# Mutational analysis of an antibody Fv designed against a peptidylprolyl isomerase

The target was a peptidylprolyl isomerase from *Emiliania huxleyi*, one of a class of enzymes that interconvert cis and trans peptide bonds preceding proline. Its site centred on a strand and the loop that followed it, flanked by helical residues and further loops.

Target sequence: EGDGKTFPSHGDALTVHYTGRLAKSDEVFDNSRERAPFSFTLGAGTVIRGWELGVASMSLGQRATLSISAEAAYGRKGCDQRGNASGTGFIPPNAALIFDVELLDIN

Starting Fv: VH: EVHLQQSGPELVKPGASVKMSCKTSGYDLLDNAIHWMKQSHGKSLEWIGGILPFNGETTYNQKFKVRATLTVGRSSSTAYMDLRSLTSEDSAVYYCVRLGIGPLGAFDVWGAGTTVTVSS VL: DIVLTQSPGSLTVSLGQRATISCRASESVKNASGNLLHWYQQKPGQSPKLLIYRVSNLEFGIPARFNGSGSGTDFALTINPVEADDVATYFCQQNLGLKYTFGGGTKLEIK

Modelled complex:
């Protein structure tokens, strides 16, 4: 599906579309296609480690499903926008996540 | 509550090395990058480098790359910075700082700083 | 490296007035997710504290009298009304890519 040739390197600016859902309930918690593409720098640590690992293995134009364990996502805390002590955040504690990710651009 | 506990002040002679610690609590060390900043008296902040604890990957400001080493002790939930070949210009407060993930994407939790004084 | 230039270097205002602090970047700090420009407050004797992230989003617990604005290369922090507790140095910071730079700081004083 992707070009099989162009892969991200540490420091590249990556642009994706994604849909994220809770693995257990299949409930969608976020969808970039309702907003705008999302961009991040590979290796910066601004995304969960499941994305650091998973998106780095995708080639340009690839659309993939990433199954991310709770440990490689938000872990025992979950997510409440702040990554703080609130267990009632956007993503519950110990949640495995499934992302449909499309790698749109590598700069 | 998220907290970064930094090691105490260091008084050292030129040419020495110091290894500073930053013990994390209230969150999983593996979730966030840890960065280190230098602030000389009365001056702005200068980025030294950052580390991703989950895989040990580091990125350094070129100015510090030869002399600074960032590591983590996963079992102790502690990040470390080893700074070598100190001169009087290294006298400063050194902060460890957590980088927020997701929509935050900014330095959201700061340690209280470790003061390093280099005197002849 | 992207250089952030703050002005003024220091600012003295009366209680209740508006304070505006400028931050100009040597090149755009924008990507598809927005402008990656943040503001920090450092009160005397304390470590810096995150105030505003990605231009205009207030950090938890920061009062609404702090407001951020700007796009591309030109950004501002506005404090209105200024209170005694706001005596501090304010820094802008960018993190586009893996190299992080700070502005030189603006010291706010109350007359």
């Amino acid at each position: 599906e992707g070009d099989g040739k162009t892969f991200p390197s540490h420091g590249d600016a990556l642009t994706v579309h994604y849909t994220g859902r809770l693995a257990k309930s299949d409930e969608v918690f976020d969808n970039s296609r309702e907003r705008a593409p999302f961009s991040f720098t590979l290796g910066a640590g601004t995304v969960i480690r499941g994305w650091e690992l998973g998106v780095a293995s995708m080639s340009l134009g690839q659309r993939a499903t990433l199954s991310i364990s709770a440990e490689a996502a938000y872990g025992r805390k979950g997510c409440d926008q702040r990554g703080n002590a609130s267990g009632t955040g956007f993503i519950p504690p110990n949640a495995a996540l499934i992302f449909d990710v499309e790698l749109l651009d590598i700069n | 509550e998220v907290h970064l506990q930094q090691s105490g002040p260091e008084l050292v002679k030129p040419g020495a090395s110091v290894k500073m610690s930053c013990k994390t609590s209230g969150y999983d060390l593996l979730d966030n990058a840890i960065h280190w900043m230098k602030q000389s008296h009365g001056k702005s902040l200068e980025w030294i480098g950052g580390i991703l604890p989950f895989n040990g990957e580091t990125t350094y400001n070129q100015k510090f790359k030869v002399r600074a080493t960032l590591t983590v002790g996963r079992s102790s939930s502690t990040a470390y910075m080893d700074l070598r070949s100190l001169t009087s210009e290294d006298s400063a407060v050194y902060y460890c700082v957590r980088l927020g993930i997701g929509p935050l994407g900014a330095f959201d939790v700061w340690g209280a700083g470790t003061t390093v004084t280099v005197s002849s | 490296d992207i250089v952030l230039t703050q002005s003024p270097g220091s600012l003295t205002v009366s209680l209740g007035q508006r304070a505006t602090i400028s931050c100009r970047a040597s090149e755009s700090v924008k990507n598809a997710s927005g402008n990656l420009l943040h503001w920090y407050q450092q009160k005397p004797g304390q470590s810096p504290k995150l105030l505003i992230y990605r231009v205009s989003n207030l950090e938890f617990g920061i009062p609404a009298r702090f407001n951020g604005s700007g796009s591309g290369t030109d950004f501002a922090l506005t404090i209105n009304p200024v209170e005694a507790d706001d005596v501090a140095t304010y820094f802008c910071q960018q993190n586009l890519g893996l190299k992080y730079t700070f502005g030189g700081g603006t010291k706010l004083e109350i007359k």

Residues were numbered sequentially along each chain, not by an antibody convention. All structures and binding outcomes came from computation, and none was measured. Each variant was made from, and compared with, the best design so far, termed the baseline.

## 1. VH D28T, VH L52V and VL Y100H

In the starting Fv, VH Leu52 rested against target Gly43, VL Tyr100 grazed target Ala44, and VH Asp28 had no consistent partner. The triple mutation weakened predicted binding and was discarded. The variant could not be placed reliably on the target. A shorter valine may have fallen short of Gly43, but no mutation's effect was isolated.

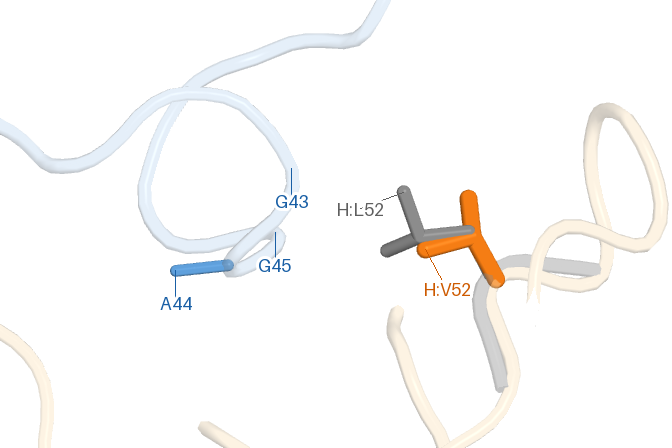
VH L52V overlaid on the earlier design's pose, with the old side chain gray, the new one orange, and target Gly43, Ala44 and Gly45 blue. Only one of the repeated predictions is pictured each time, with dashes for its possible hydrogen bonds; some don't hold up in repeat predictions, and the text doesn't count them.

## 2. VH L52P

Proline replaced the same CDR-H2 leucine, which lay against target Gly43. Predicted binding was weaker, so leucine stayed. No dependable complex emerged, but proline, like valine, may have lacked the reach to cover this exposed stretch of backbone.

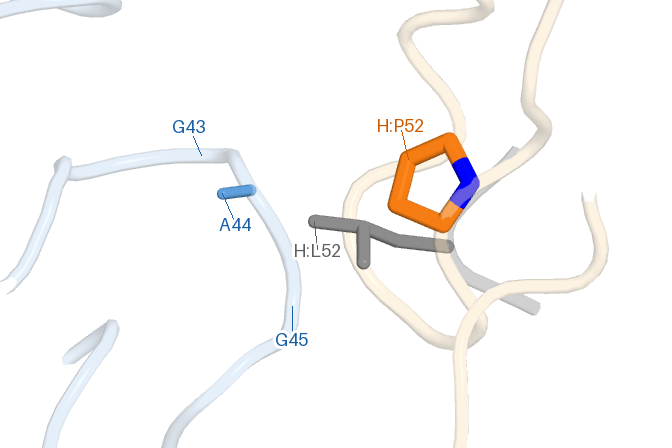
VH L52P beside target Gly43, Ala44 and Gly45.

## 3. VH R98G

VH Arg98, at the base of CDR-H3, made no persistent target contact. Glycine gave weaker predicted binding and was not retained. The binding geometry was uncertain, and direct contacts did not explain the loss; the arginine perhaps supported the loop's shape.

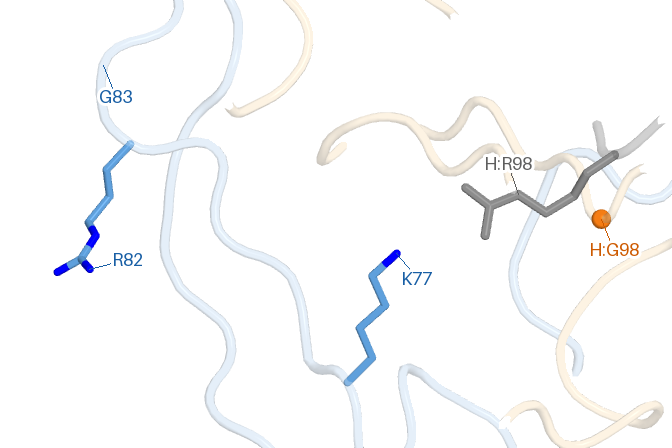
VH R98G with target Lys77, Arg82 and Gly83.

## 4. VH G102R

VH Gly102 in CDR-H3 formed a backbone-to-backbone hydrogen bond with target Thr46. With arginine, predicted binding was much stronger, and this variant became the baseline.

VH Arg102 preserved that bond, packed against target Tyr18 and Phe38, hydrogen-bonded to Tyr18 and formed a salt bridge with target Asp30. Its long, positively tipped side chain apparently suited this aromatic and acidic patch, outweighing the like charge of nearby target Arg35 and the loss of packing between VL Ser33 and target Ser39.

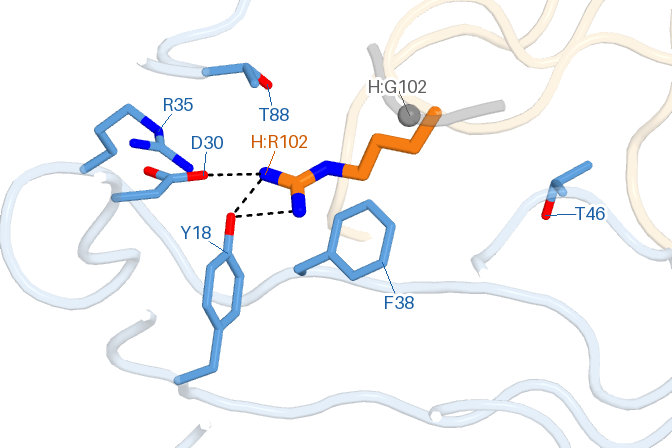
VH G102R among target Tyr18, Asp30, Arg35, Phe38 and Thr46.

## 5. VH D28E

VH Asp28, now in marginal contact with target Arg49, was lengthened to glutamate. Predicted binding was essentially unchanged, and aspartate was kept. The glutamate formed a salt bridge with target Arg76, which may have been too exposed to solvent to add much.

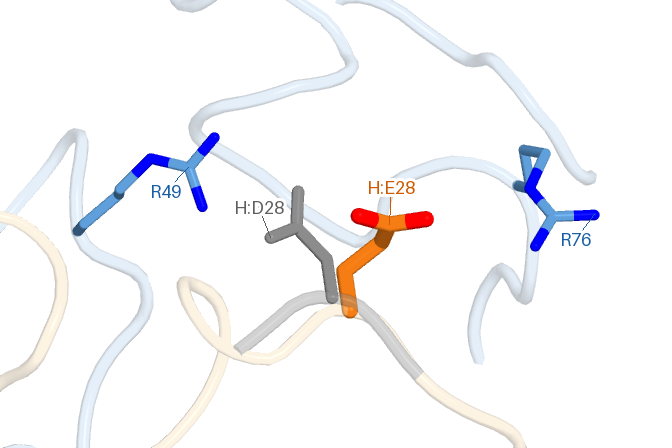
VH D28E with target Arg49 and Arg76.

## 6. VH F54R

VH Phe54 in CDR-H2 lay against the target's helical residues Arg49, Glu52 and Leu53. Arginine made predicted binding much weaker and was rejected. Although no reliable complex was obtained, the mutation probably sacrificed aromatic packing and brought a positive charge near Arg49.

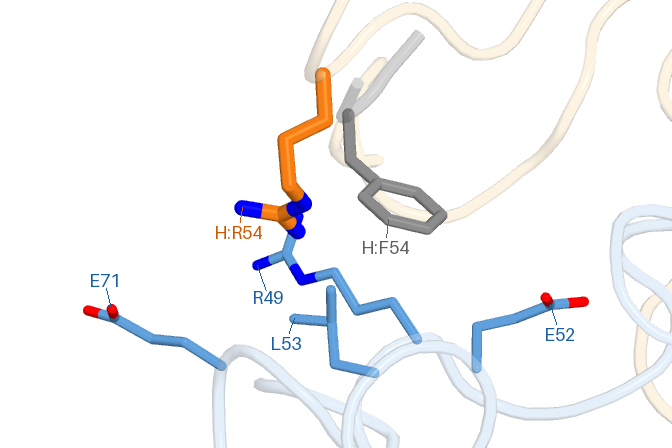
VH F54R overlaid on the earlier design's pose, with target Arg49, Glu52 and Leu53.

## 7. VH P103L

VH Pro103 lightly contacted target Cys79, Ser86 and Thr88. Much weaker predicted binding followed its mutation to leucine, so the baseline stood. The new contacts could not be established. Proline's rigid ring may have been holding the neighbouring VH Arg102 in position.

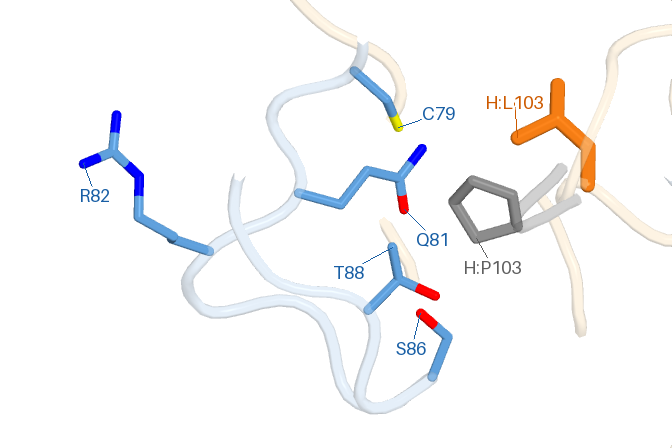
VH P103L near target Cys79, Gln81, Ser86 and Thr88.

## 8. VH L52V, VH L104Q and VL N57M

VH Leu52 covered target Gly43, VH Leu104 had no lasting contact in this baseline, and VL Asn57 brushed target Asn84 and Ala85. The variant was predicted to bind much more weakly and was dropped. Its placement was unresolved. Every variant lacking VH Leu52 had now lost ground, which suggested a role for that leucine without clearing the other mutations.

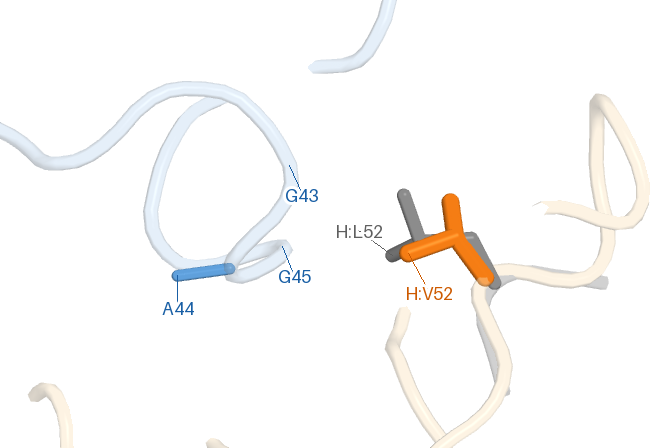
VH L52V beside target Gly43, Ala44 and Gly45.

## 9. VH H35M, VH F54E and VH L104D

VH His35 just reached target Ala44, VH Phe54 met target Arg49, Glu52 and Leu53, and VH Leu104 lacked a regular partner. Together the mutations left predicted binding much weaker, and none was kept. There was no trustworthy structure to inspect. Losses with either charge at VH position 54 were consistent with a need for nonpolar packing, although the glutamate was not tested alone.

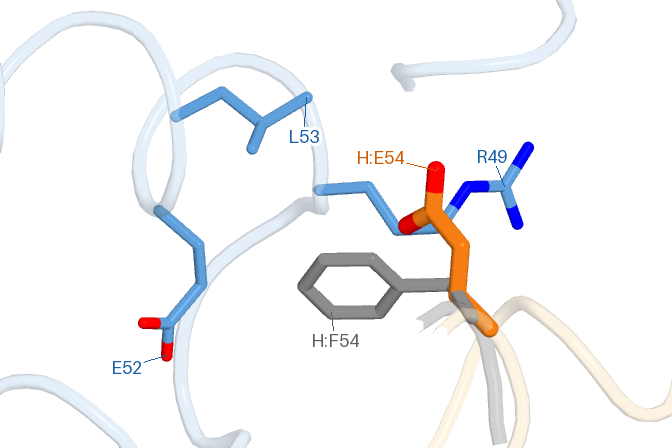
VH F54E with target Arg49, Glu52 and Leu53.

## 10. VL S33Q

VL Ser33 in CDR-L1 sat against target Phe38 and hydrogen-bonded to the backbone of target Ser39. Predicted binding became much weaker with glutamine, and serine remained. No clear binding mode was found; the longer side chain plausibly could not fit so close to the strand.

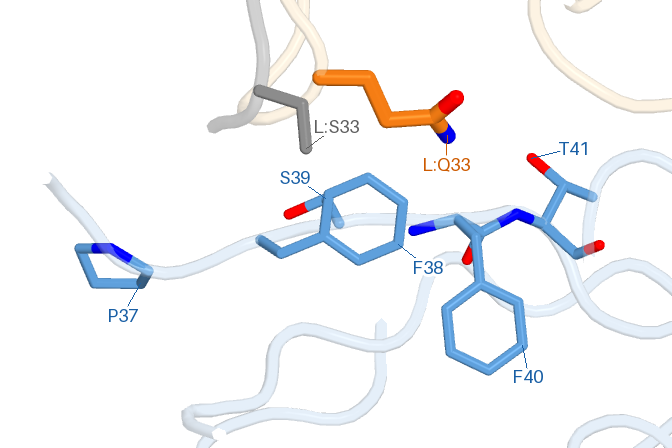
VL S33Q along target Pro37 to Thr41.

## 11. VH R102Y, VL Y53F and VL G97N

VH Arg102 engaged target Tyr18, Asp30, Phe38 and Thr46. The framework residue VL Tyr53 hydrogen-bonded to target Asn84, and VL Gly97 skimmed target Thr41. This combination gave weaker predicted binding and was set aside.

VH Tyr102 kept the Phe38 and Thr46 contacts and bonded to the backbone of target Ser86, but lost Tyr18 and Asp30. VL Phe53 lacked the hydroxyl to bond with Asn84, while VL Asn97 only grazed target Ala13 and Thr41. Either loss of polar contacts could have contributed.

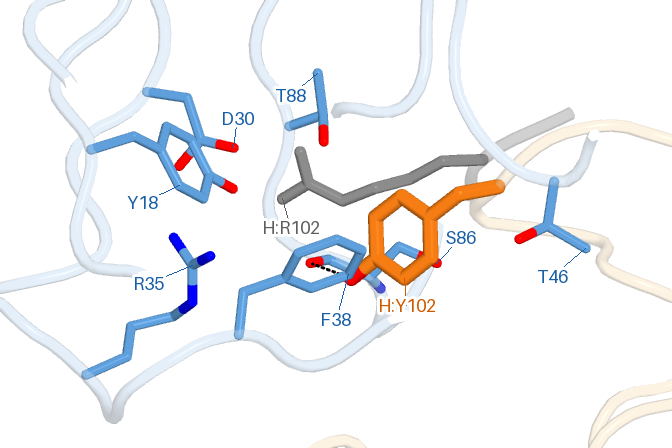
VH R102Y among target Tyr18, Asp30, Phe38, Thr46 and Ser86.

## 12. VH G105Q

VH Gly105 in CDR-H3 made only slight contact with target Thr46. Glutamine strengthened predicted binding and joined VH Arg102 in the baseline. The new side chain packed against Thr46, while VH Leu99 ceased to do so. Glutamine, with its methylenes and polar tip, may have better matched the partly polar threonine.

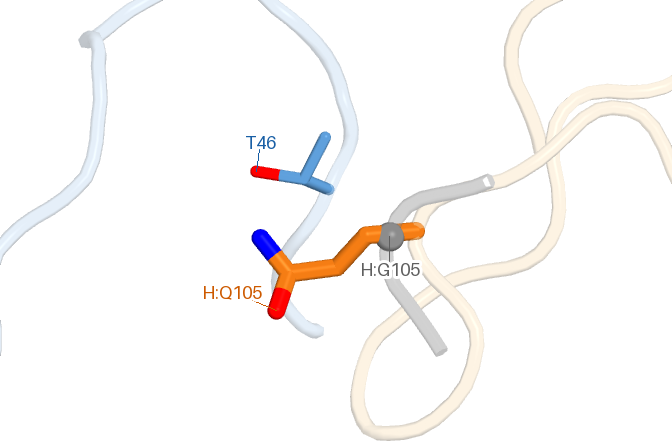
VH G105Q beside target Thr46.

## 13. VL S33T, VL G97D and VL Y100F

VL Ser33 contacted target Phe38 and the Ser39 backbone, VL Gly97 brushed target Thr41 and Ala44, and VL Tyr100 also grazed Ala44. Predicted binding was weaker, leaving the baseline intact.

VL Thr33 reproduced serine's contacts, and the other two positions remained peripheral. Elsewhere, backbone hydrogen bonds appeared from VH Arg102 to target Tyr74 and from VL Leu96 to target Thr41, while VH Asp28 lost a salt bridge it had by then formed with target Arg49. These mixed changes offered no clear explanation.

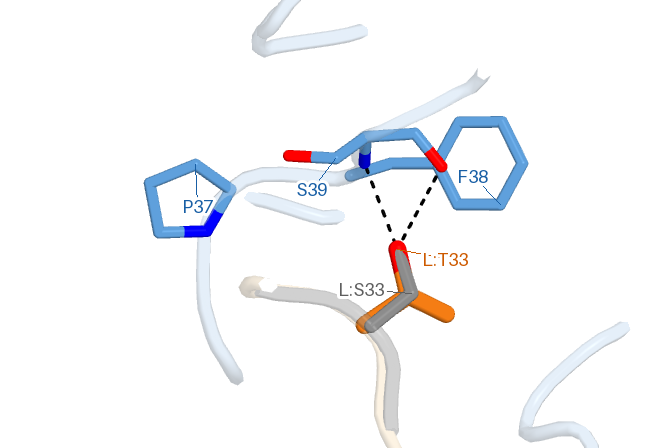
VL S33T with target Pro37, Phe38 and Ser39.

## 14. VL A32I

VL Ala32 lay at the limit of contact with target Pro37 and Ser39. Isoleucine left predicted binding about the same, so the baseline did not change. The larger side chain packed against both residues, but this extra contact seemed insufficient by itself.

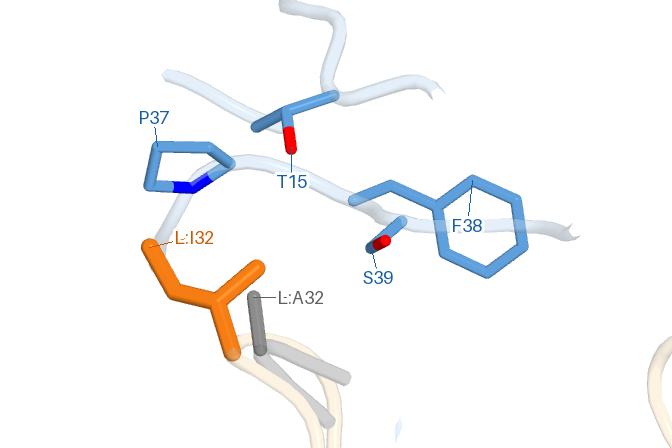
VL A32I near target Thr15, Pro37, Phe38 and Ser39.

## 15. VH F54Y, VL R54G and VL L98I

VH Phe54 rested on target Arg49, Glu52 and Leu53, and VL Arg54 skimmed target Asn84 and Ser86. VL Leu98 nestled among target His10, Gly11, Thr41 and Ala44. The result was much weaker predicted binding, and the variant was discarded. Its complex could not be modelled with confidence. An added hydroxyl or shifted branch may have disturbed close packing, or glycine may have loosened CDR-L2.

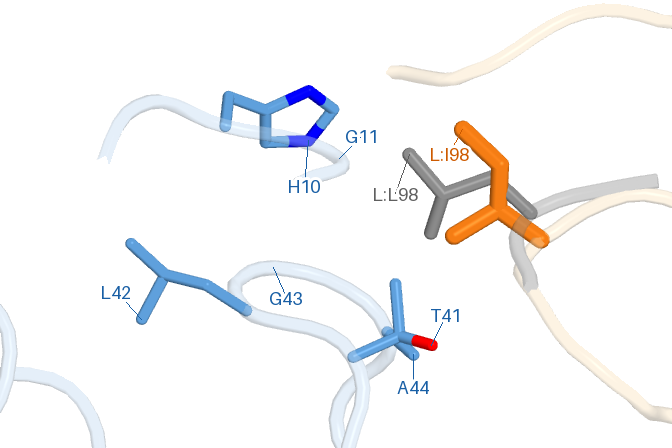
VL L98I among target His10, Gly11, Thr41 and Ala44.

## 16. VH D31S, VH L104I and VL A32I

VH Asp31 formed a salt bridge with target Arg49, VH Leu104 had no stable contact, and VL Ala32 lightly touched target Pro37 and Ser39. Predicted binding grew stronger, and all three mutations entered the baseline.

VL Ile32 again packed against Pro37 and Ser39, VH Ser31 merely brushed target Glu71, and VH Ile104 found no regular partner. VH Arg102 gained a backbone hydrogen bond to target Tyr74, whereas VH Leu30 lost one to target Arg49 and VH Ile101 lost its packing against target Ile48. Since VL A32I alone had been neutral, the gain probably required at least one VH mutation, though the contacts did not show why.

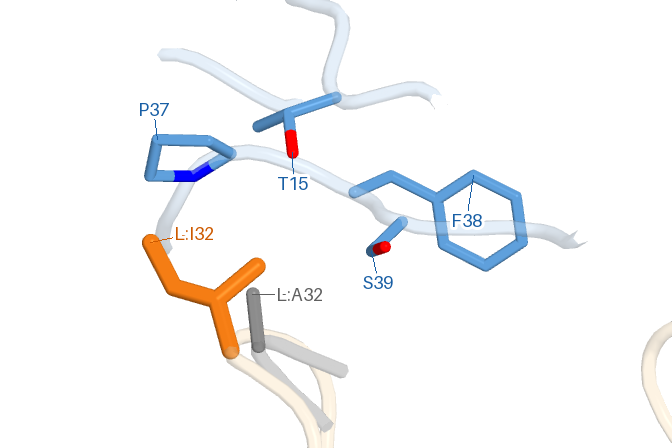
VL A32I with target Thr15, Pro37, Phe38 and Ser39.

## The final design and the target's preferences

Variant 16 was the best overall, with much stronger predicted binding than the starting Fv and a confidently modelled interface. It carried VH D31S, G102R, L104I and G105Q, together with VL A32I.

Final Fv: VH: EVHLQQSGPELVKPGASVKMSCKTSGYDLLSNAIHWMKQSHGKSLEWIGGILPFNGETTYNQKFKVRATLTVGRSSSTAYMDLRSLTSEDSAVYYCVRLGIRPIQAFDVWGAGTTVTVSS VL: DIVLTQSPGSLTVSLGQRATISCRASESVKNISGNLLHWYQQKPGQSPKLLIYRVSNLEFGIPARFNGSGSGTDFALTINPVEADDVATYFCQQNLGLKYTFGGGTKLEIK

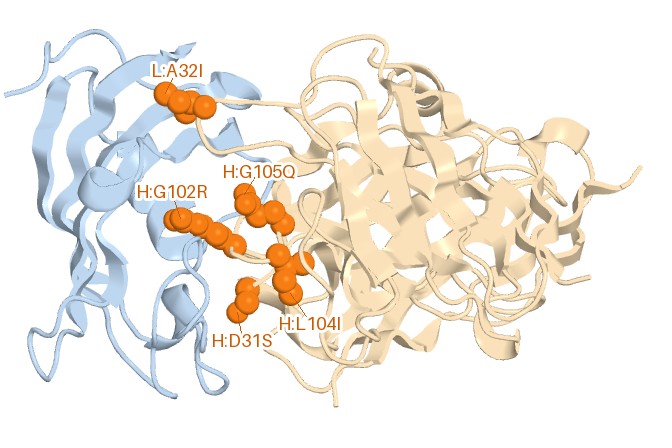
The final complex, with the target pale blue, the binder pale orange and side chains differing from the start as orange spheres.

The predictions favored a CDR-H3 gathered around target Thr46. Arginine at VH 102 gave the clearest gain, reaching target Tyr18 and Phe38 while keeping the backbone bond to Thr46, although its salt bridge to target Asp30 was absent from the final model. Glutamine was preferred to glycine at VH 105. Alongside, hydrophobic VH Ile101 covered target Thr46, Val47 and Tyr74, and rigid VH Pro103 met target Cys79 and Gln81.

Around this centre, the predictions favored closely fitted nonpolar side chains: VH Phe54 on the target helix, VH Leu52 over target Gly43, and VL Leu98 between target His10 and Ala44. A small hydroxyl residue at VL 33 suited the target strand at Phe38 and Ser39, with room for isoleucine at VL 32. Polar contacts completed the interface, linking VH Asp28 to target Arg49 and the untested VH Glu57 and Thr59 to target His10.

The changes to avoid, judged by predicted binding, were charge at VH 54, shorter side chains at VH 52, glutamine at VL 33, and replacement of VH Arg98 or Pro103, both of which may have shaped CDR-H3.